Student: How does a nanobody grip a surface that mixes charged side chains with greasy patches and exposed backbone? That is what this Holliday junction resolvase from Bacillota presents.

Target: MVEFTIHGELPNLNEIIAVSKKHWSSYSRMKKTYTHLVKLHARNLPKIEQADFEITWYCKDRRQDKDNVIAGQKFIFDGLVDAGVLINDGWSQIGDIKHTFEVDKKNPRVEVRIEEVS

Starting nanobody: QVQLVESGGGSVQAGGSLRLSCAASGNVEDIFAMGWFRQGPGKEREGVASIIPALDKTYYTDSVKGRFTISQDNAKNTIYLQMNSLKPEDTAMYFCAGRSLNYYDLLNPSDYDYWGRGTQVTVSS

Folding the sequences together gives this model.
Amino acid sequence: MVEFTIHGELPNLNEIIAVSKKHWSSYSRMKKTYTHLVKLHARNLPKIEQADFEITWYCKDRRQDKDNVIAGQKFIFDGLVDAGVLINDGWSQIGDIKHTFEVDKKNPRVEVRIEEVS
Amino acid sequence: QVQLVESGGGSVQAGGSLRLSCAASGNVEDIFAMGWFRQGPGKEREGVASIIPALDKTYYTDSVKGRFTISQDNAKNTIYLQMNSLKPEDTAMYFCAGRSLNYYDLLNPSDYDYWGRGTQVTVSS
């Protein structure tokens, strides 16, 4: 079992859509920025061939719907691939994904628990 | 390594305007967010305005809302602080700062990794 924490919030679905509508390169910049952020938090993780994932979202409040929040998982998997933790984000590498939600106004964050499947 | 260089400070009468610039160089891909911070005489450094360049998303401390505007020029890796309707209490050393991680409070100086030397802003009554 391996885990890491991404401090702060990841973009939600509404933010992704809004950025995508501005300019063709705006989403590319967002993706690159947040992929790099996740890579930095994952830099010391071992290579994993296949895993189940538990992602706990510590939101600052309850104003965003849960389905909006979980869109941010895209950057988690992109970052794990870019860090070399996963070879890619396909069906062979990513098993089950569980999302859990908590509120922590003072310390919003995303905790990722990775359970390797062998 | 990231280097930050401020410019645009100076003296101005109350009600006047100044524009600060901060150019980033080096490993600028490590910068998630940038911001302006200030420190008045005998005071602790406080956040003024910050920006997440990738989202063009801005944040302001309450005392400067409506008066100050942070903006960016991505091609030059530069942020700006347009300061209008300046007051004597805005007198401070102004610092540009950058950070690589996404913490909750983008106006908290403790969470910033890269700092410029600062530029003095003096507002006389």
């Amino acid at each position: 079992m391996v885990e890491f924490t991404i401090h702060g919030e990841l973009p939600n679905l509404n933010e992704i859509i809004a950025v995508s509508k501005k300019h063709w390169s705006s989403y590319s910049r967002m993706k690159k920025t947040y992929t790099h952020l996740v890579k930095l938090h994952a830099r010391n993780l071992p290579k994993i061939e296949q895993a189940d994932f538990e992602i706990t979202w510590y939101c600052k409040d309850r104003r965003q719907d849960k389905d909006n929040v979980i869109a941010g998982q895209k950057f988690i998997f992109d970052g794990l691939v870019d860090a070399g933790v996963l070879i890619n984000d396909g069906w062979s590498q990513i098993g089950d994904i569980k999302h859990t939600f908590e509120v922590d106004k003072k310390n919003p964050r995303v905790e990722v628990r990775i359970e390797e499947v062998s | 390594q990231v280097q930050l260089v401020e410019s645009g400070g100076g003296s101005v009468q109350a009600g006047g305007s100044l524009r600060l610039s901060c150019a980033a160089s080096g490993n600028v891909e490590d910068i998630f967010a940038m911001g302006w911070f200030r420190q008045g005489p005998g005071k602790e450094r406080e956040g003024v305005a910050s920006i997440i360049p990738a989202l063009d998303k801005t944040y302001y401390t309450d005392s400067v809302k409506g008066r100050f505007t942070i903006s960016q020029d991505n091609a030059k890796n530069t942020i700006y602080l347009q300061m209008n309707s300046l007051k004597p209490e805005d007198t401070a050393m102004y610092f540009c700062a950058g950070r690589s991680l996404n913490y909750y409070d983008l106006l908290n100086p403790s969470d910033y990794d890269y700092w410029g030397r600062g530029t003095q802003v003096t507002v006389s009554s």

Tutor: It has to cover nonpolar surface without stranding polar groups away from water or a partner. The structures and binding effects we discuss are all computed, not measured. Numbering runs sequentially along each chain, not by an antibody scheme, and each swap alters the binder, starting from the baseline, the best design so far.

Student: The binder's Leu101, in CDR3, rests against the target's Leu40 and His41. Verdict on p.Leu101Lys?

Tutor: Predicted to be detrimental. The complex no longer has a reliable pose. A charged amine probably suits that partly greasy patch poorly.

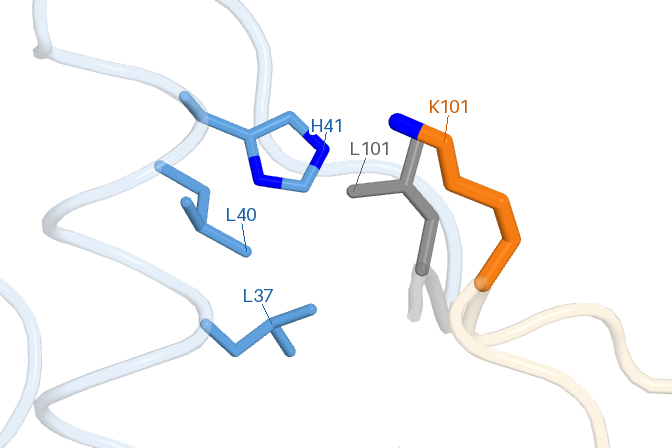
The p.Leu101Lys swap near target Leu37, Leu40 and His41, with the old side chain gray, the new one orange and target residues blue. The close-ups each come from a single predicted structure, whose polar contacts are dashed; only those that persist from model to model count as bonds in the text.

Student: Phe32 in CDR1 covers the target's Thr33, Tyr34 and Leu37. Is p.Phe32Glu + p.Leu101Phe better, worse or the same?

Tutor: Worse, by prediction, and its placement is uncertain. Burying a carboxylate against that helix could be costly, but the larger ring at 101 may also be responsible.

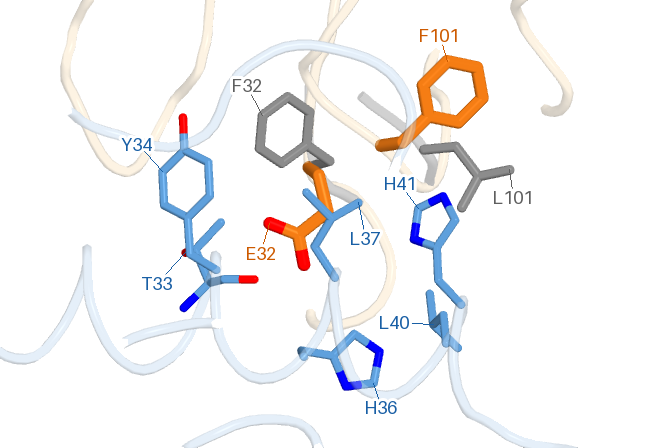
The p.Phe32Glu + p.Leu101Phe variant laid onto the earlier pose, by target Thr33, Tyr34, Leu37, Leu40 and His41.

Student: Ala54 in CDR2 touches target Thr33, and Tyr103 in CDR3 touches target His7. Does p.Ala54Arg + p.Tyr103Arg bind more tightly?

Tutor: No, predicted binding is weaker, with no trustworthy pose. Extra positive charge may be unwelcome on a site bearing lysines and arginine, though neither swap is isolated.

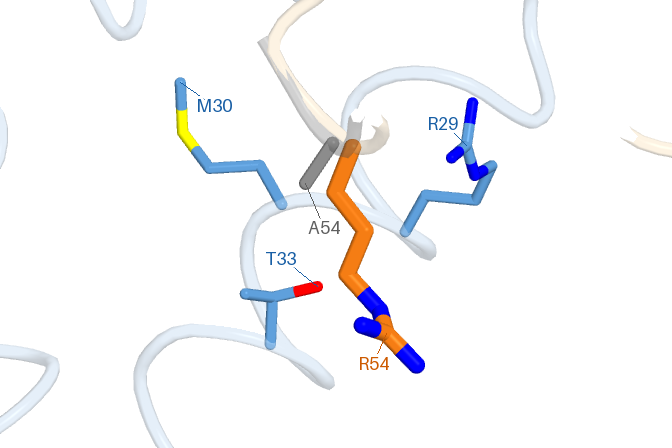
The p.Ala54Arg swap laid onto the earlier pose, by target Arg29, Met30 and Thr33.

Student: What would you anticipate from p.Ala54Val alone, at that same Thr33 contact?

Tutor: Essentially no predicted change. Valine reaches the target's Arg29 as well as Thr33, but the binder's Asp30 loses its hydrogen bond to His36, and its framework Asn74 stops packing against Arg29. Gains and losses may cancel, and alanine stays.

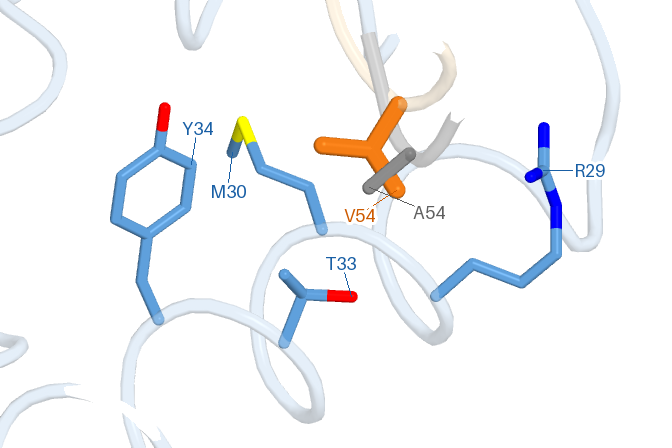
The p.Ala54Val swap beside target Arg29, Met30, Thr33 and Tyr34.

Student: Back to Phe32, lying over target Thr33, Tyr34 and Leu37. Verdict on p.Phe32Leu?

Tutor: Beneficial in the prediction, so this becomes the baseline. Leucine touches only Tyr34, while the binder's Asn102 gains a hydrogen bond to the backbone of target His7. Perhaps a smaller, still nonpolar side chain lets CDR3 settle closer.

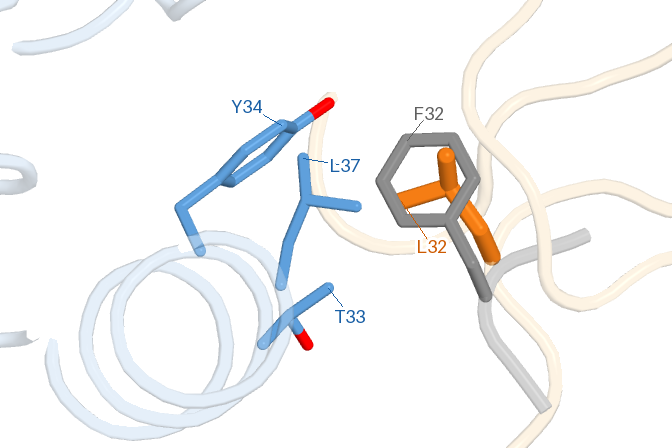
The p.Phe32Leu swap beside target Thr33, Tyr34 and Leu37.

Student: Asp56 in CDR2 forms a salt bridge with target Lys22, and Tyr104 in CDR3 lies against target Lys60 and Pro108. Is p.Asp56Trp + p.Tyr104Pro better, worse or the same?

Tutor: Predicted to be far better, and both swaps carry forward. Tryptophan packs against Lys22, while proline keeps only the Pro108 contact. An indole can cover a lysine's hydrocarbon stem, which may outweigh an exposed salt bridge, and proline may stiffen the loop. Their contributions cannot be separated.

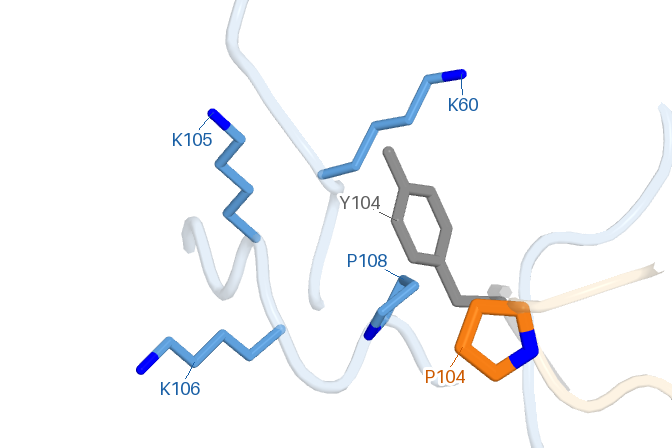
The p.Tyr104Pro swap near target Lys60, Lys105, Lys106 and Pro108.

Student: Val28 in CDR1 has no persistent target contact, and Tyr103 still leans on His7. Does p.Val28Thr + p.Tyr103Asp bind more tightly?

Tutor: No, it is expected to bind much more weakly, and no dependable pose emerges. Threonine might disturb CDR1's shape, or losing the ring at 103 might matter. The contacts cannot decide.

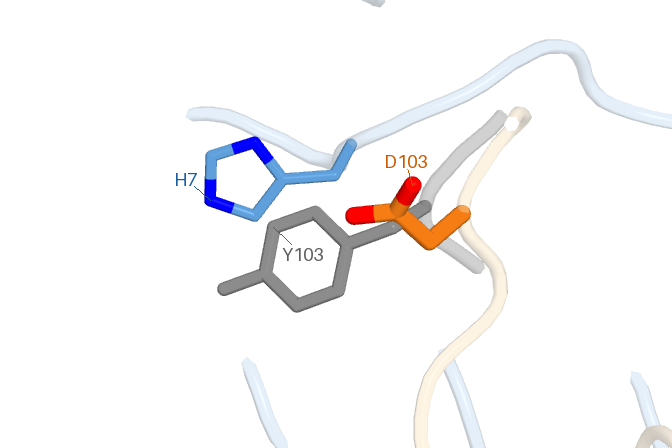
The p.Tyr103Asp swap laid onto the earlier pose, by target His7.

Student: Glu29 in CDR1 only grazes target His36, Tyr103 meets His7, and Leu106 and Asp111 in CDR3 have no steady partner. What would you anticipate from p.Glu29Asp + p.Tyr103Asp + p.Leu106Phe + p.Asp111Leu?

Tutor: A predicted improvement, and all four swaps join the baseline. Asp29 forms a salt bridge with target Lys32, Asp103 still touches His7, and Phe106 and Leu111 make no lasting contact. The new charge pair plausibly helps, but no swap earns sole credit. Aspartate is tolerated at 103 here, so suspicion for the previous decline shifts toward Thr28.

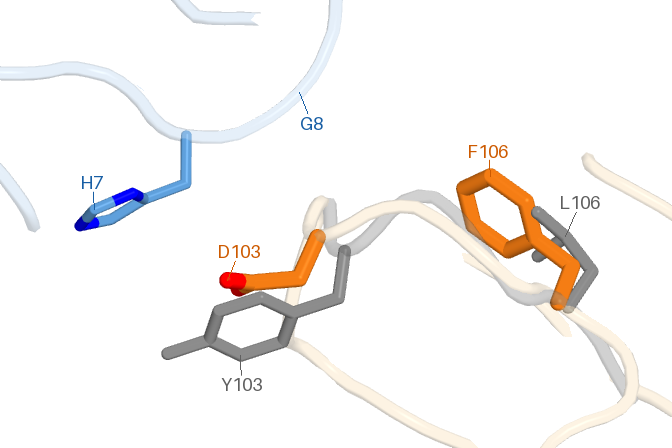
The p.Tyr103Asp and p.Leu106Phe swaps, with target His7 and Gly8.

Student: Asn102 in CDR3 now hydrogen-bonds to the backbone of target His7 and Glu9, and touches Leu37. Verdict on p.Asn102Thr?

Tutor: Strongly detrimental by prediction, leaving the pose unresolved. Asparagine's amide can donate and accept hydrogen bonds along exposed backbone. Shorter, branched threonine probably cannot reproduce that geometry.

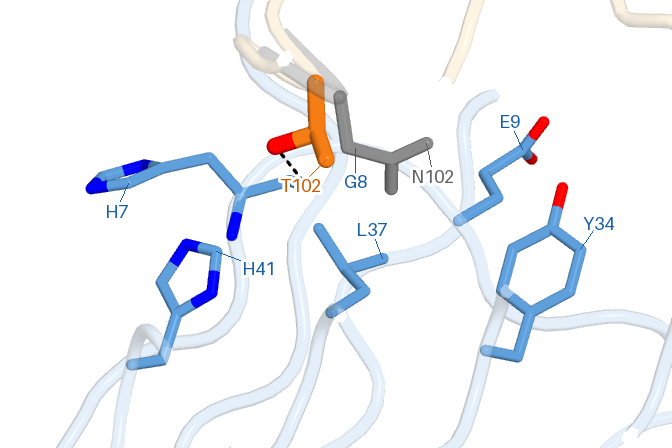
The p.Asn102Thr swap among target His7, Gly8, Glu9, Tyr34, Leu37 and His41.

Student: The binder's Asp29 pairs with Lys32, its Leu32 meets Tyr34, Trp56 covers Lys22, and Asp103 touches His7. Is p.Asp29Leu + p.Leu32Phe + p.Trp56Asp + p.Asp103Leu better, worse or the same?

Tutor: Far worse, as modelled. Leu29 trades the salt bridge for contact with His36, Phe32 again spans Thr33, Tyr34 and Leu37, Asp56 hardly reaches Lys22, and Leu103 stays on His7. The binder's Asn102 gains a backbone hydrogen bond with Gly8, but its Ala54 and Leu55 both lose Met30, and Leu55 also loses Pro11. A loosened CDR2 may explain the decline, though no single swap can be blamed.

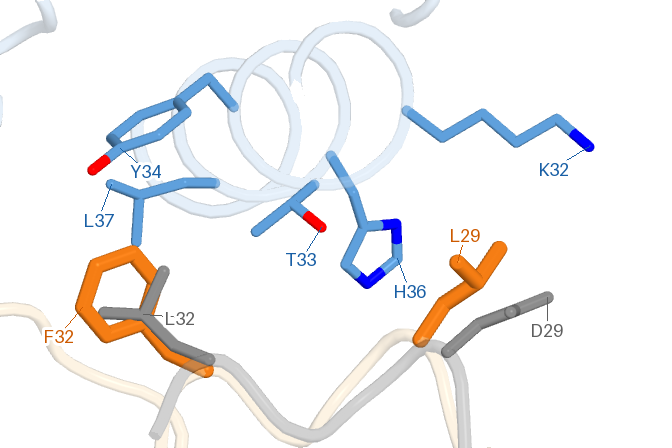
The p.Leu32Phe and p.Asp29Leu swaps beside target Lys32, Thr33, Tyr34, His36 and Leu37.

Student: With Trp56 against target Lys22 and Pro104 against target Pro108, does p.Trp56Asp + p.Pro104Phe bind more tightly?

Tutor: No, computed binding is much weaker, without a convincing pose. This nearly undoes the earlier paired gain, restoring aspartate at 56 and an aromatic ring at 104. Lost packing, a looser loop or both could be responsible.

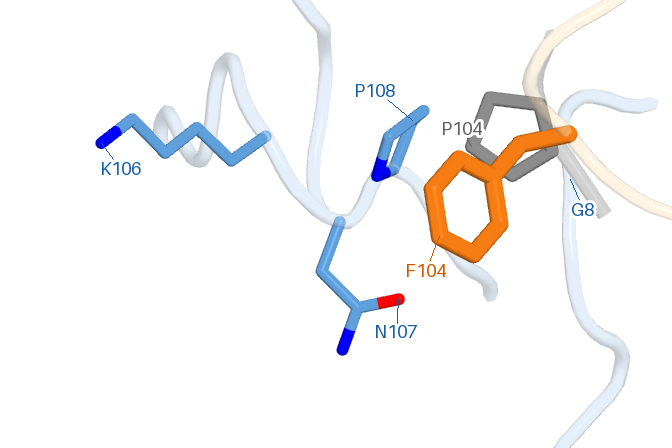
The p.Pro104Phe swap near target Gly8, Lys106, Asn107 and Pro108.

Student: Lys57 in CDR2 makes a salt bridge with target Glu15. What would you anticipate from p.Lys57Asn?

Tutor: A large predicted decline. Asn57 instead hydrogen-bonds to the backbone of target His7, which implies that the binder has shifted. A short, neutral amide cannot replace the charge pair, which probably helps fix the binder's orientation.

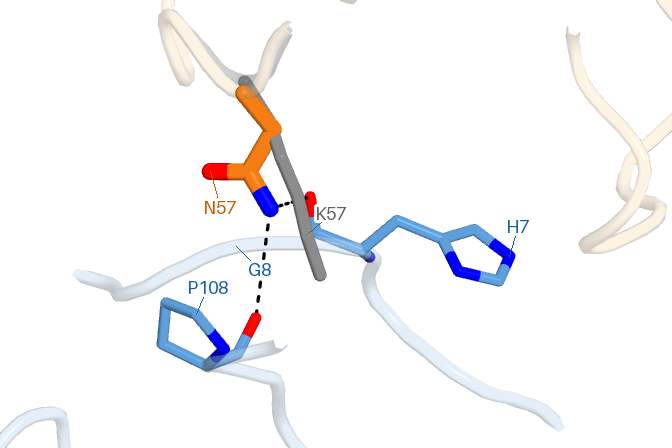
The p.Lys57Asn swap, with the old binder laid onto the new pose, near target His7, Gly8 and Pro108.

Student: Trp56 lies along target Lys22, and Asp103 beside target His7. Verdict on p.Trp56Asp + p.Asp103Pro?

Tutor: Predicted to be very detrimental. Asp56 regains its salt bridge with Lys22, but Pro103 leaves His7. The binder's Leu32 picks up Thr33 and Leu37, and Leu101 also reaches Leu37, while Asn102 loses Leu37 and Pro104 loses Pro108. Proline may distort CDR3 here. Every design restoring Asp56 fares much worse, which points toward tryptophan, although other swaps always accompany that reversal.

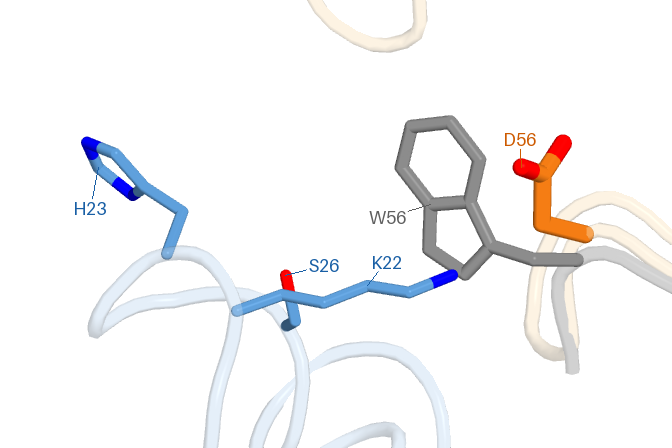
The p.Trp56Asp swap beside target Lys22, His23 and Ser26.

Student: Leu55 in CDR2 nestles among target Pro11, Met30 and Tyr34. Is p.Leu55Lys better, worse or the same?

Tutor: Much worse in the prediction. Lysine retains only Tyr34, and the neighbouring Lys57 loses its salt bridge to Glu15. A charge probably fits this nonpolar hollow badly and displaces the loop.

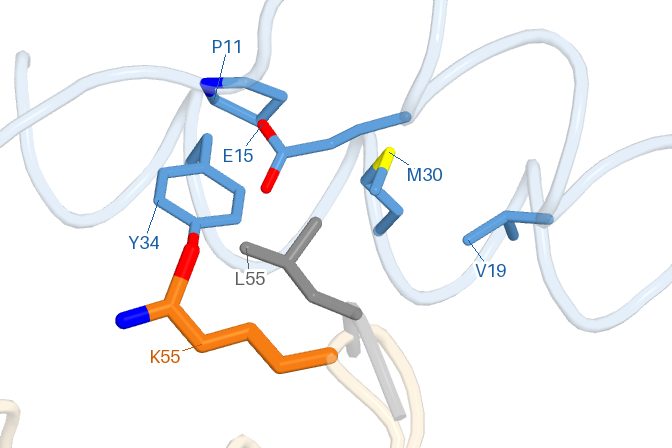
The p.Leu55Lys swap among target Pro11, Glu15, Val19, Met30 and Tyr34.

Student: Asp30 in CDR1 hydrogen-bonds to target His36. Does p.Asp30Glu bind more tightly?

Tutor: No, predicted binding is essentially unchanged, so aspartate stays. The longer glutamate finds no steady partner, suggesting that this hydrogen bond contributes little.

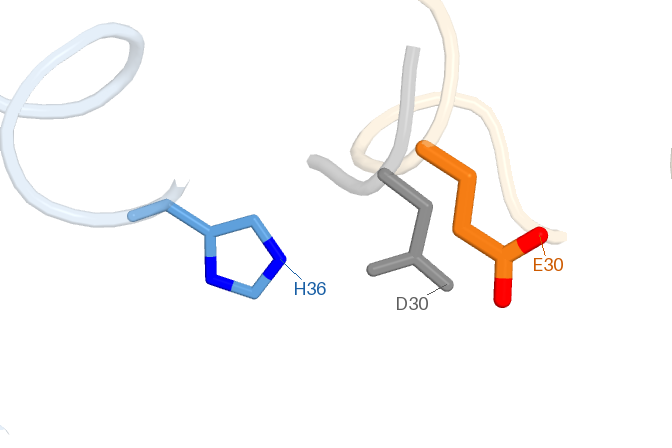
The p.Asp30Glu swap beside target His36.

Student: Which design comes out best overall?

Tutor: The one carrying p.Glu29Asp + p.Phe32Leu + p.Asp56Trp + p.Tyr103Asp + p.Tyr104Pro + p.Leu106Phe + p.Asp111Leu. Its modelled interface is confident, and it is predicted to bind far better than the start.

Final nanobody: QVQLVESGGGSVQAGGSLRLSCAASGNVDDILAMGWFRQGPGKEREGVASIIPALWKTYYTDSVKGRFTISQDNAKNTIYLQMNSLKPEDTAMYFCAGRSLNDPDFLNPSLYDYWGRGTQVTVSS

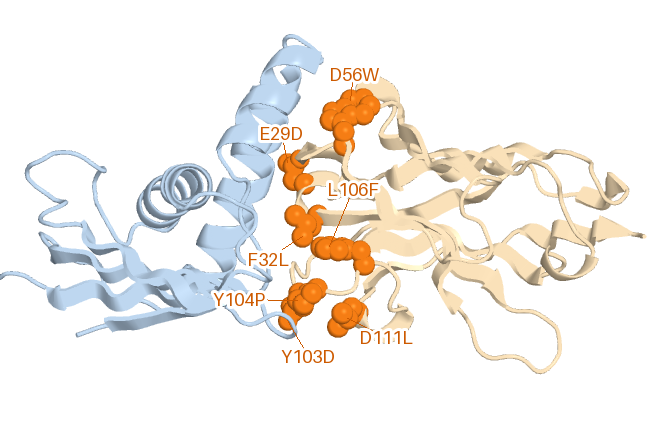
The final complex, with the target pale blue, the binder pale orange and side chains differing from the start as orange spheres.

Student: So what does this target want from a binder?

Tutor: The predictions most clearly favor an amide at binder position 102 for the backbone of His7 and Glu9, leucine at 55 for the Pro11, Met30 and Tyr34 hollow, and a positive charge at 57 for Glu15. They also prefer leucine to phenylalanine at 32, against Tyr34. With support only from combined swaps, they favor tryptophan at 56 over Lys22, proline at 104 against Pro108, and aspartate at 29 for Lys32.

Positions 30 and 54 appear to tolerate conservative changes. The predictions argue against lysine at the nonpolar contacts of 55 and 101, against threonine at 102 and against removing the charge at 57. They also warn against judging by contacts alone, since a smaller side chain or a surrendered salt bridge can be part of a design predicted to bind better.